User: How can a minibinder grip a site that mixes greasy and aromatic side chains with charged ones and a glycine-containing loop? The target is a Sel1 repeat family protein from Bacteroidales.

Target: MKLADCYKRGIGCKADYSKAMEEYLHMAERTGRYWERYVDSIGTALYEIGNMYMNGLGVGIDLKKAHHYFKLAVKKGNLDAENALNNKKFRDFKI

Starting binder: PPTPEEALARVERIEEDFAARPDESGPETIDRRLDSVGSAYEDLMDVVRRLGPGEEGERVLDAAERIYRVFPRIASLQ

Modelled complex:
Amino acid sequence: MKLADCYKRGIGCKADYSKAMEEYLHMAERTGRYWERYVDSIGTALYEIGNMYMNGLGVGIDLKKAHHYFKLAVKKGNLDAENALNNKKFRDFKI
Amino acid sequence: PPTPEEALARVERIEEDFAARPDESGPETIDRRLDSVGSAYEDLMDVVRRLGPGEEGERVLDAAERIYRVFPRIASLQ
């Protein structure tokens, strides 16, 4: 999470959305008993991946992927993802 | 707060410890290594926030990437 934010925002480096996406994906892949204490960070990473697909940051716009990652983030309790799913762009998607 | 040199030296010591015993799986060793890696990662993030863009910040971020990738390897030995 914090590492990916550095690449997204350009903290200590030039901003790089591709490296930010890579690091968000690494955090989002964390599963198992040890990672349960990091559920908030995993949910945030999933939300940021969805946001990047929705807005074309470092990747091409892909609303199906954005919707998918927002739903995963909601499963982790991420409230920003819940709000994002209310966007009219997702009106025809199954929740 | 650690200097960039202190934070990087800590990473080197952690990497040396892991290289010496990469598969050690005793529960006390796993907990110690996870705590050490987590603490070192937090130190690196605090350092990078104080540095501006540049070569030193990128070196600290590179070290953070290396340490971050060690977590799942250690955690998988539980």

Expert: It has to cover the nonpolar surfaces while giving nearby polar groups partners or access to water. This 78-residue binder approaches mainly with helices 2 and 3. Every structure and binding outcome here is computed rather than measured. Each round is compared with the parent sequence, the best design so far.

User: Binder F71, in helix 3, rests on target Y34 and W35. Does F71H give the target a stronger partner?

Expert: No, a weaker one is predicted, and no reliable bound pose emerges. In this sequence, the smaller, more polar histidine may not make up for phenylalanine's aromatic packing.

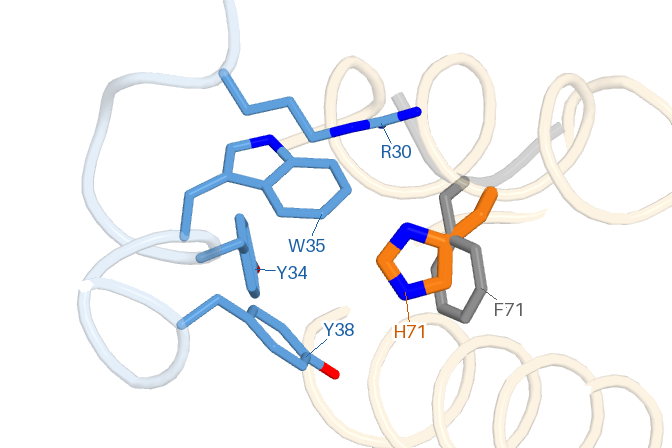
F71H near target Y34, W35 and Y38, with the old side chain gray, the new one orange and target residues blue. Only one of the repeated predictions is pictured each time, with dashes for its possible hydrogen bonds; the description keeps to bonds found in a majority of the models.

User: Binder V48, in helix 2, grazes target C6, I11 and G12. Does V48Y hurt binding?

Expert: Yes, it hurts predicted binding. The complex is too uncertain to read, but tyrosine may be too bulky beside this target loop.

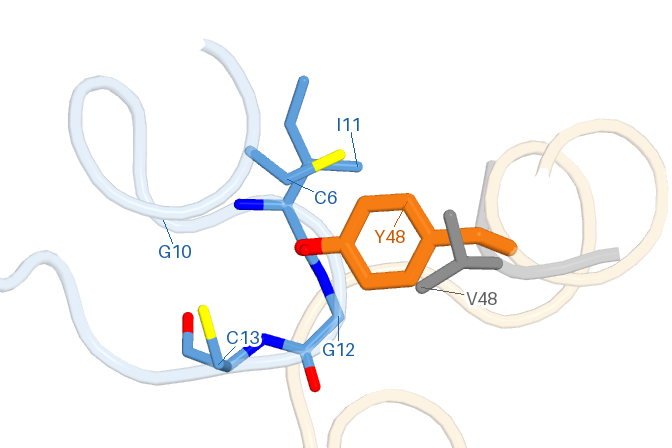
V48Y laid onto the parent's pose, near target C6, I11 and G12.

User: Binder E58, in helix 3, lightly touches target G12 and C13. Would E58D strengthen the grip?

Expert: No, the modelled grip weakens, with no dependable pose. Such light contacts explain little, though aspartate generally suits a helix less well than glutamate.

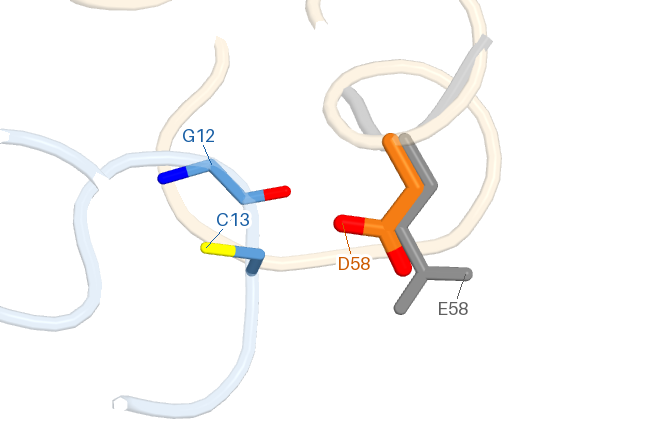
E58D laid onto the parent's pose, beside target G12 and C13.

User: Binder E65, in helix 3, lies against target L3 and Y7, hydrogen-bonds to Y7 and pairs with K19, close to the like-charged E23. What's the verdict on E65D?

Expert: Unfavourable, with weaker predicted binding and an unsettled pose. Aspartate keeps the charge but is one carbon shorter, so it probably struggles to reach those partners.

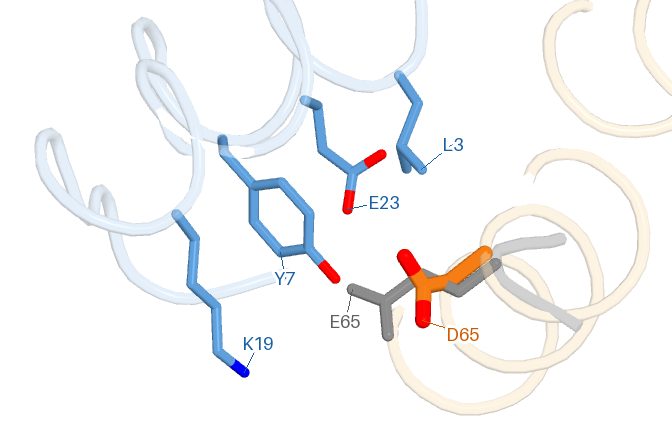
E65D among target L3, Y7, K19 and E23.

User: Binder M45, in helix 2, leans on target K2 and L3. Tell me whether M45F leaves binding better or worse.

Expert: Worse, by prediction. The ring cannot be placed with confidence, but it may fit poorly where flexible methionine can bend.

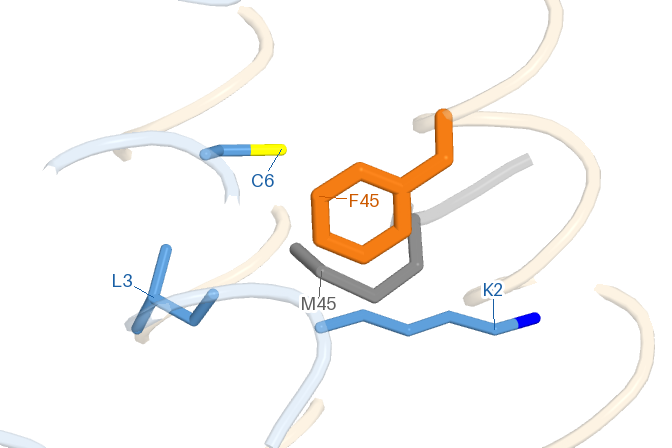
M45F beside target K2, L3 and C6.

User: Binder L61, in helix 3, nestles against target C6, G12 and C13. How does L61Y compare with the parent sequence in affinity?

Expert: It falls short in predicted affinity, without a convincing docked arrangement. A large ring with a polar tip plausibly crowds this spot.

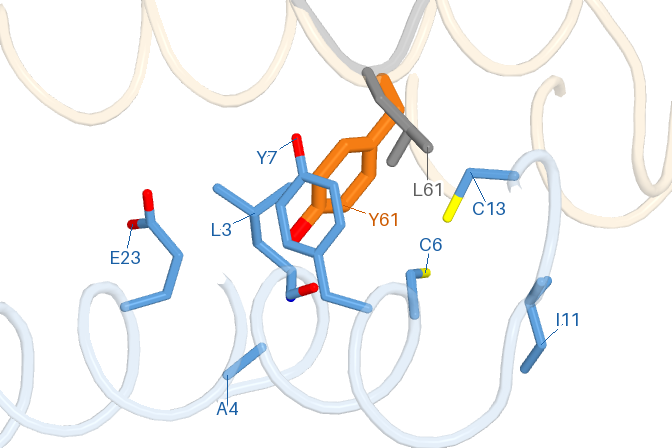
L61Y laid onto the parent's pose, near target L3, C6, Y7 and C13.

User: Back to binder M45 and its contacts with target K2 and L3. Does M45I make a stronger partner?

Expert: No, a weaker one is expected, and its placement is unclear. Isoleucine is hydrophobic too, but shorter and branched near the backbone, which suggests that shape matters.

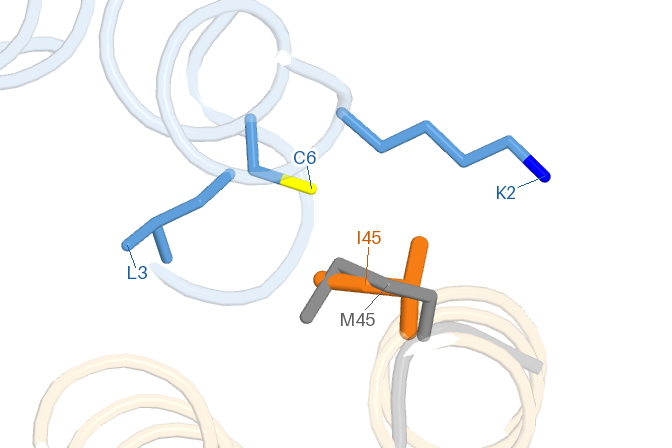
M45I beside target K2, L3 and C6.

User: Does E58Q, at the binder glutamate skimming target G12 and C13, hurt binding?

Expert: No, predicted binding is essentially unchanged, so E58 stays. Glutamine brushes target Y7, G12 and C13, while binder L61 loses its contact with G12. Taken with E58D, this suggests that length or helix preference matters more than charge.

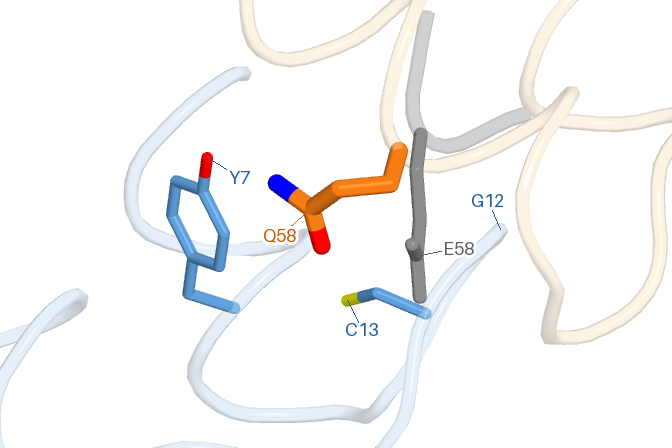
E58Q near target Y7, G12 and C13.

User: Would M45Y, replacing the binder methionine against target K2 and L3, strengthen the grip?

Expert: No, it weakens the computed grip and leaves no trustworthy pose. Both rings and the branched chain fare worse, so the site seems to prefer something slender and flexible.

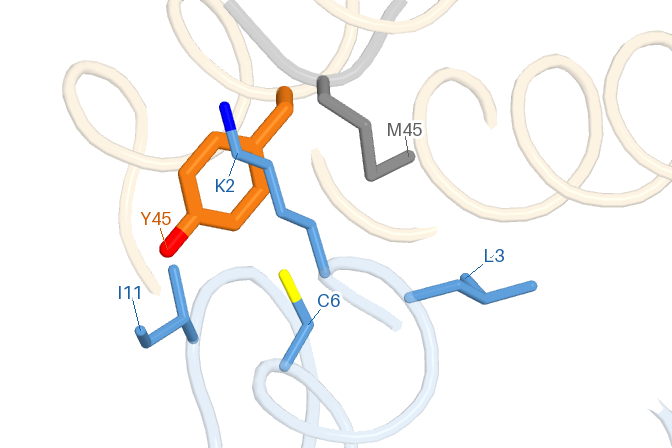
M45Y near target K2, L3, C6 and I11.

User: Binder Y41, in helix 2, presses on target L3 and hydrogen-bonds to its backbone. What's the verdict on Y41F?

Expert: Unfavourable: predicted binding weakens. Although the new geometry is uncertain, only the hydroxyl is removed, which points to that hydrogen bond as an anchor.

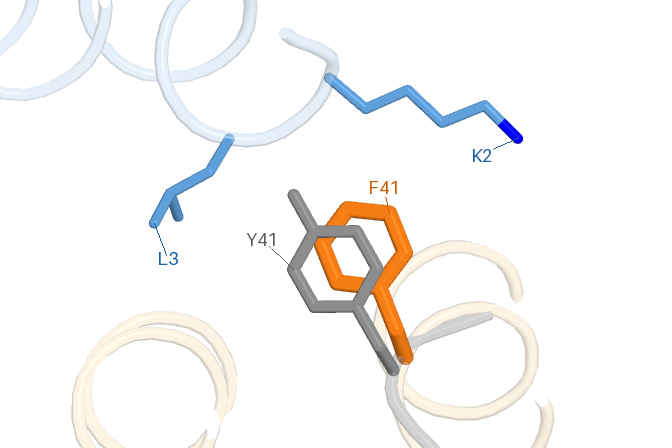
Y41F laid onto the parent's pose, beside target K2 and L3.

User: Is binding better or worse with L61F, replacing the binder leucine against target C6, G12 and C13?

Expert: Worse in the prediction, with no well-defined complex. Since phenylalanine and tyrosine both lose, ring bulk is a likelier problem than tyrosine's hydroxyl.

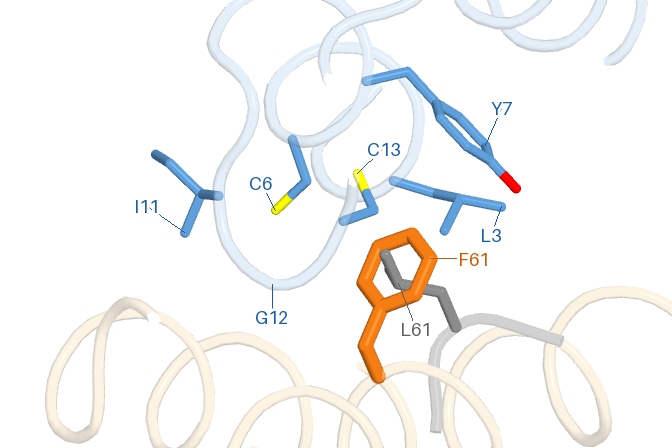
L61F among target L3, C6, Y7 and C13.

User: Binder G52, in the loop between helices 2 and 3, just reaches target G12. How does G52P compare with the parent sequence?

Expert: It outperforms it in predicted affinity and is carried forward. Proline itself still only grazes G12, but binder G54 gains a backbone-to-backbone hydrogen bond with that residue, and binder L61 trades contact with target G12 for L3. Proline restricts the backbone, so it may hold the loop in a shape suited to that bond.

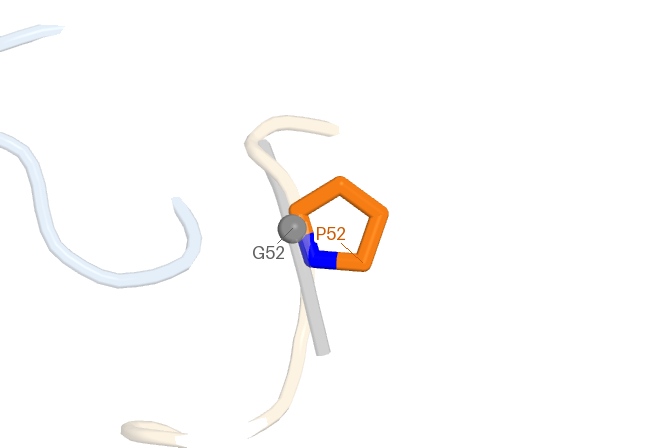
G52P, with no target residue close enough to be drawn.

User: Binder L51, in the same loop, has only a glancing contact with target G12. Does L51T give the target a stronger partner?

Expert: No, a weaker one is predicted. Threonine still skims G12, but binder G54 loses its hydrogen bond there. Binder D35 and E42 gain salt bridges to target R37 and K2, respectively, and binder L61 touches G12 again. These gains apparently cannot offset the change in the loop.

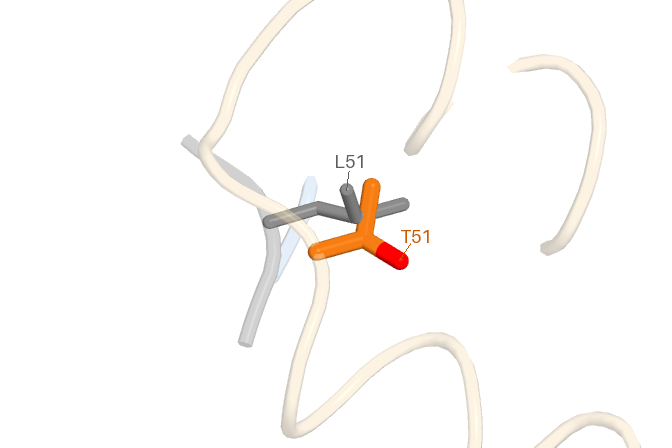
L51T, with no target residue near enough to show.

User: Binder D23 sits in a loop without steady target contact. Does D23Y hurt binding?

Expert: No, computed binding is about the same, and D23 stays. Tyrosine finds no lasting contact either, presumably because the position lies outside the interface.

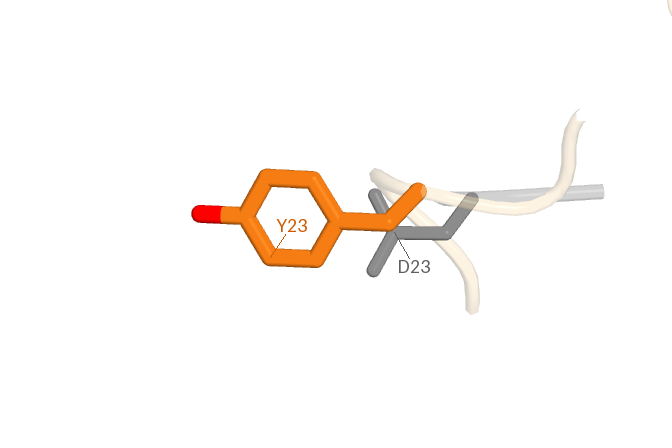
D23Y, with no target residue within drawing distance.

User: Binder F71 lies against target Y34 and W35. Would F71H strengthen the grip of the parent sequence that now carries P52?

Expert: Yes, it greatly strengthens predicted binding and is kept. Histidine retains both contacts, adds target Y38 and hydrogen-bonds to Y34. Binder R69 gains a salt bridge with target E22, and binder P72 meets W35. A small ring that can both pack and hydrogen-bond seems to suit this aromatic patch. The same mutation loses in the first round, where the only difference is G52P, so its benefit may depend on how that loop seats the binder.

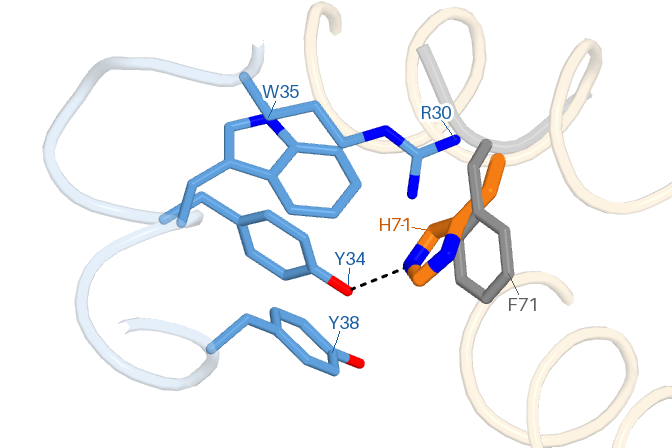
F71H near target R30, Y34, W35 and Y38.

User: Binder H71 now touches target Y34, W35 and Y38, hydrogen-bonding to Y34. What's the verdict on H71Y?

Expert: Unfavourable, with far weaker predicted binding. Tyrosine hydrogen-bonds to both Y34 and Y38 and still lies against Y34 and W35. However, packing with Y38 goes, as does binder Y68's backbone hydrogen bond to target R30. The longer side chain may nudge helix 3 out of position.

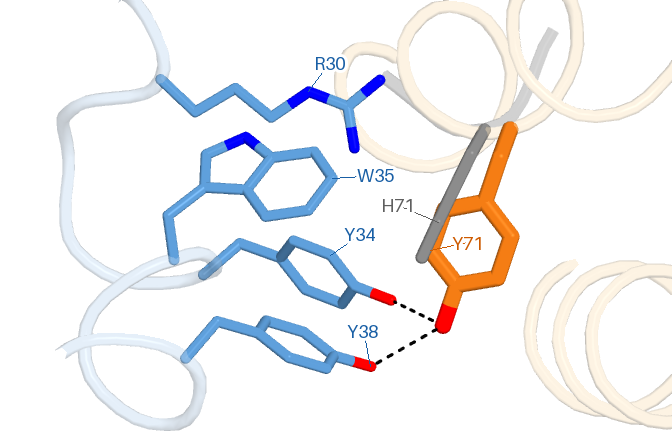
H71Y near target R30, Y34, W35 and Y38.

User: Binder R49, in helix 2, touches target M1. Binder Y68, in helix 3, rests on target L3 and M27 and has that backbone bond to R30. Does R49I/Y68V leave binding better or worse?

Expert: Better, by prediction, and both mutations join the parent sequence. I49 settles against target I11, V68 keeps only the L3 contact, and binder E65 loses its salt bridge to target K19. New hydrophobic packing or reduced crowding could outweigh the losses, but neither mutation is tested alone, so neither can take the credit.

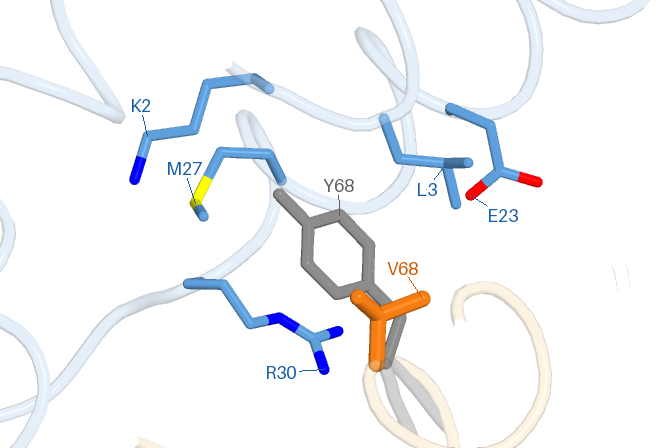
Y68V near target L3, E23, M27 and R30.

User: Binder A75, in helix 3, sits against target Y34. How does A75I compare with the parent sequence?

Expert: It falls short in modelled affinity. Isoleucine still touches Y34, but binder L34 loses target Y34 and binder P72 loses W35. The extra bulk probably props the surfaces apart.

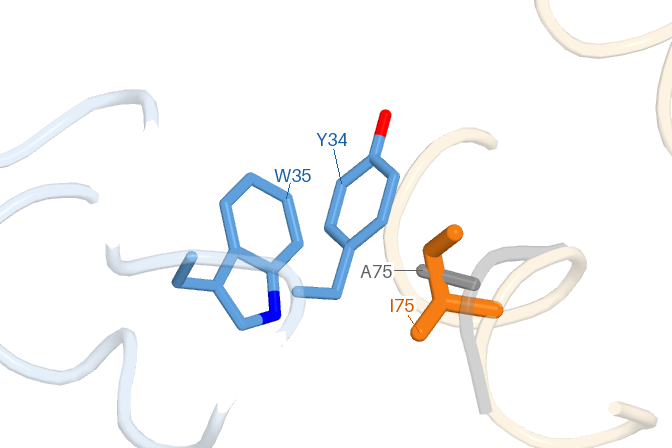
A75I beside target Y34 and W35.

User: Which design ranks highest overall?

Expert: The one carrying R49I/G52P/Y68V/F71H. Its predicted binding is far better than the starting binder's, and its interface is modelled with confidence.

Final binder: PPTPEEALARVERIEEDFAARPDESGPETIDRRLDSVGSAYEDLMDVVIRLPPGEEGERVLDAAERIVRVHPRIASLQ

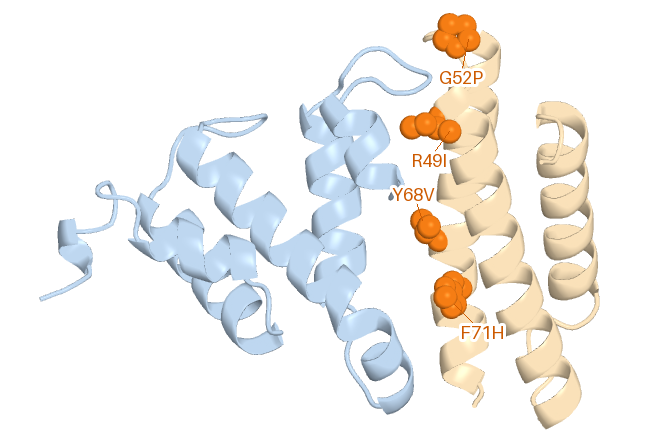
The whole final complex, with the target pale blue, the binder pale orange and side chains that differ from the start as orange spheres.

User: What does this target want from a binder?

Expert: Around target L3, C6 and Y7, the predictions favour closely fitted side chains: flexible methionine at binder position 45, leucine at 61, tyrosine with its hydroxyl at 41, and glutamate long enough to reach Y7 at 65.

At the target loop, they favour backbone hydrogen bonding to G12, apparently supported by binder P52 and L51, with glutamate or glutamine at 58. Binder I49 and V68, against target I11 and L3, are favoured as a pair.

At target Y34, W35 and Y38, they favour histidine at binder position 71, provided P52 is present, and a small alanine at 75, leaving binder L34 and P72 room to pack.

They disfavour aromatic rings at binder positions 45, 48 and 61, isoleucine at 45 or 75, aspartate at 58 or 65, threonine at 51 and tyrosine at 71. Extra salt bridges or hydrogen bonds do not ensure better predicted binding when the surrounding fit suffers.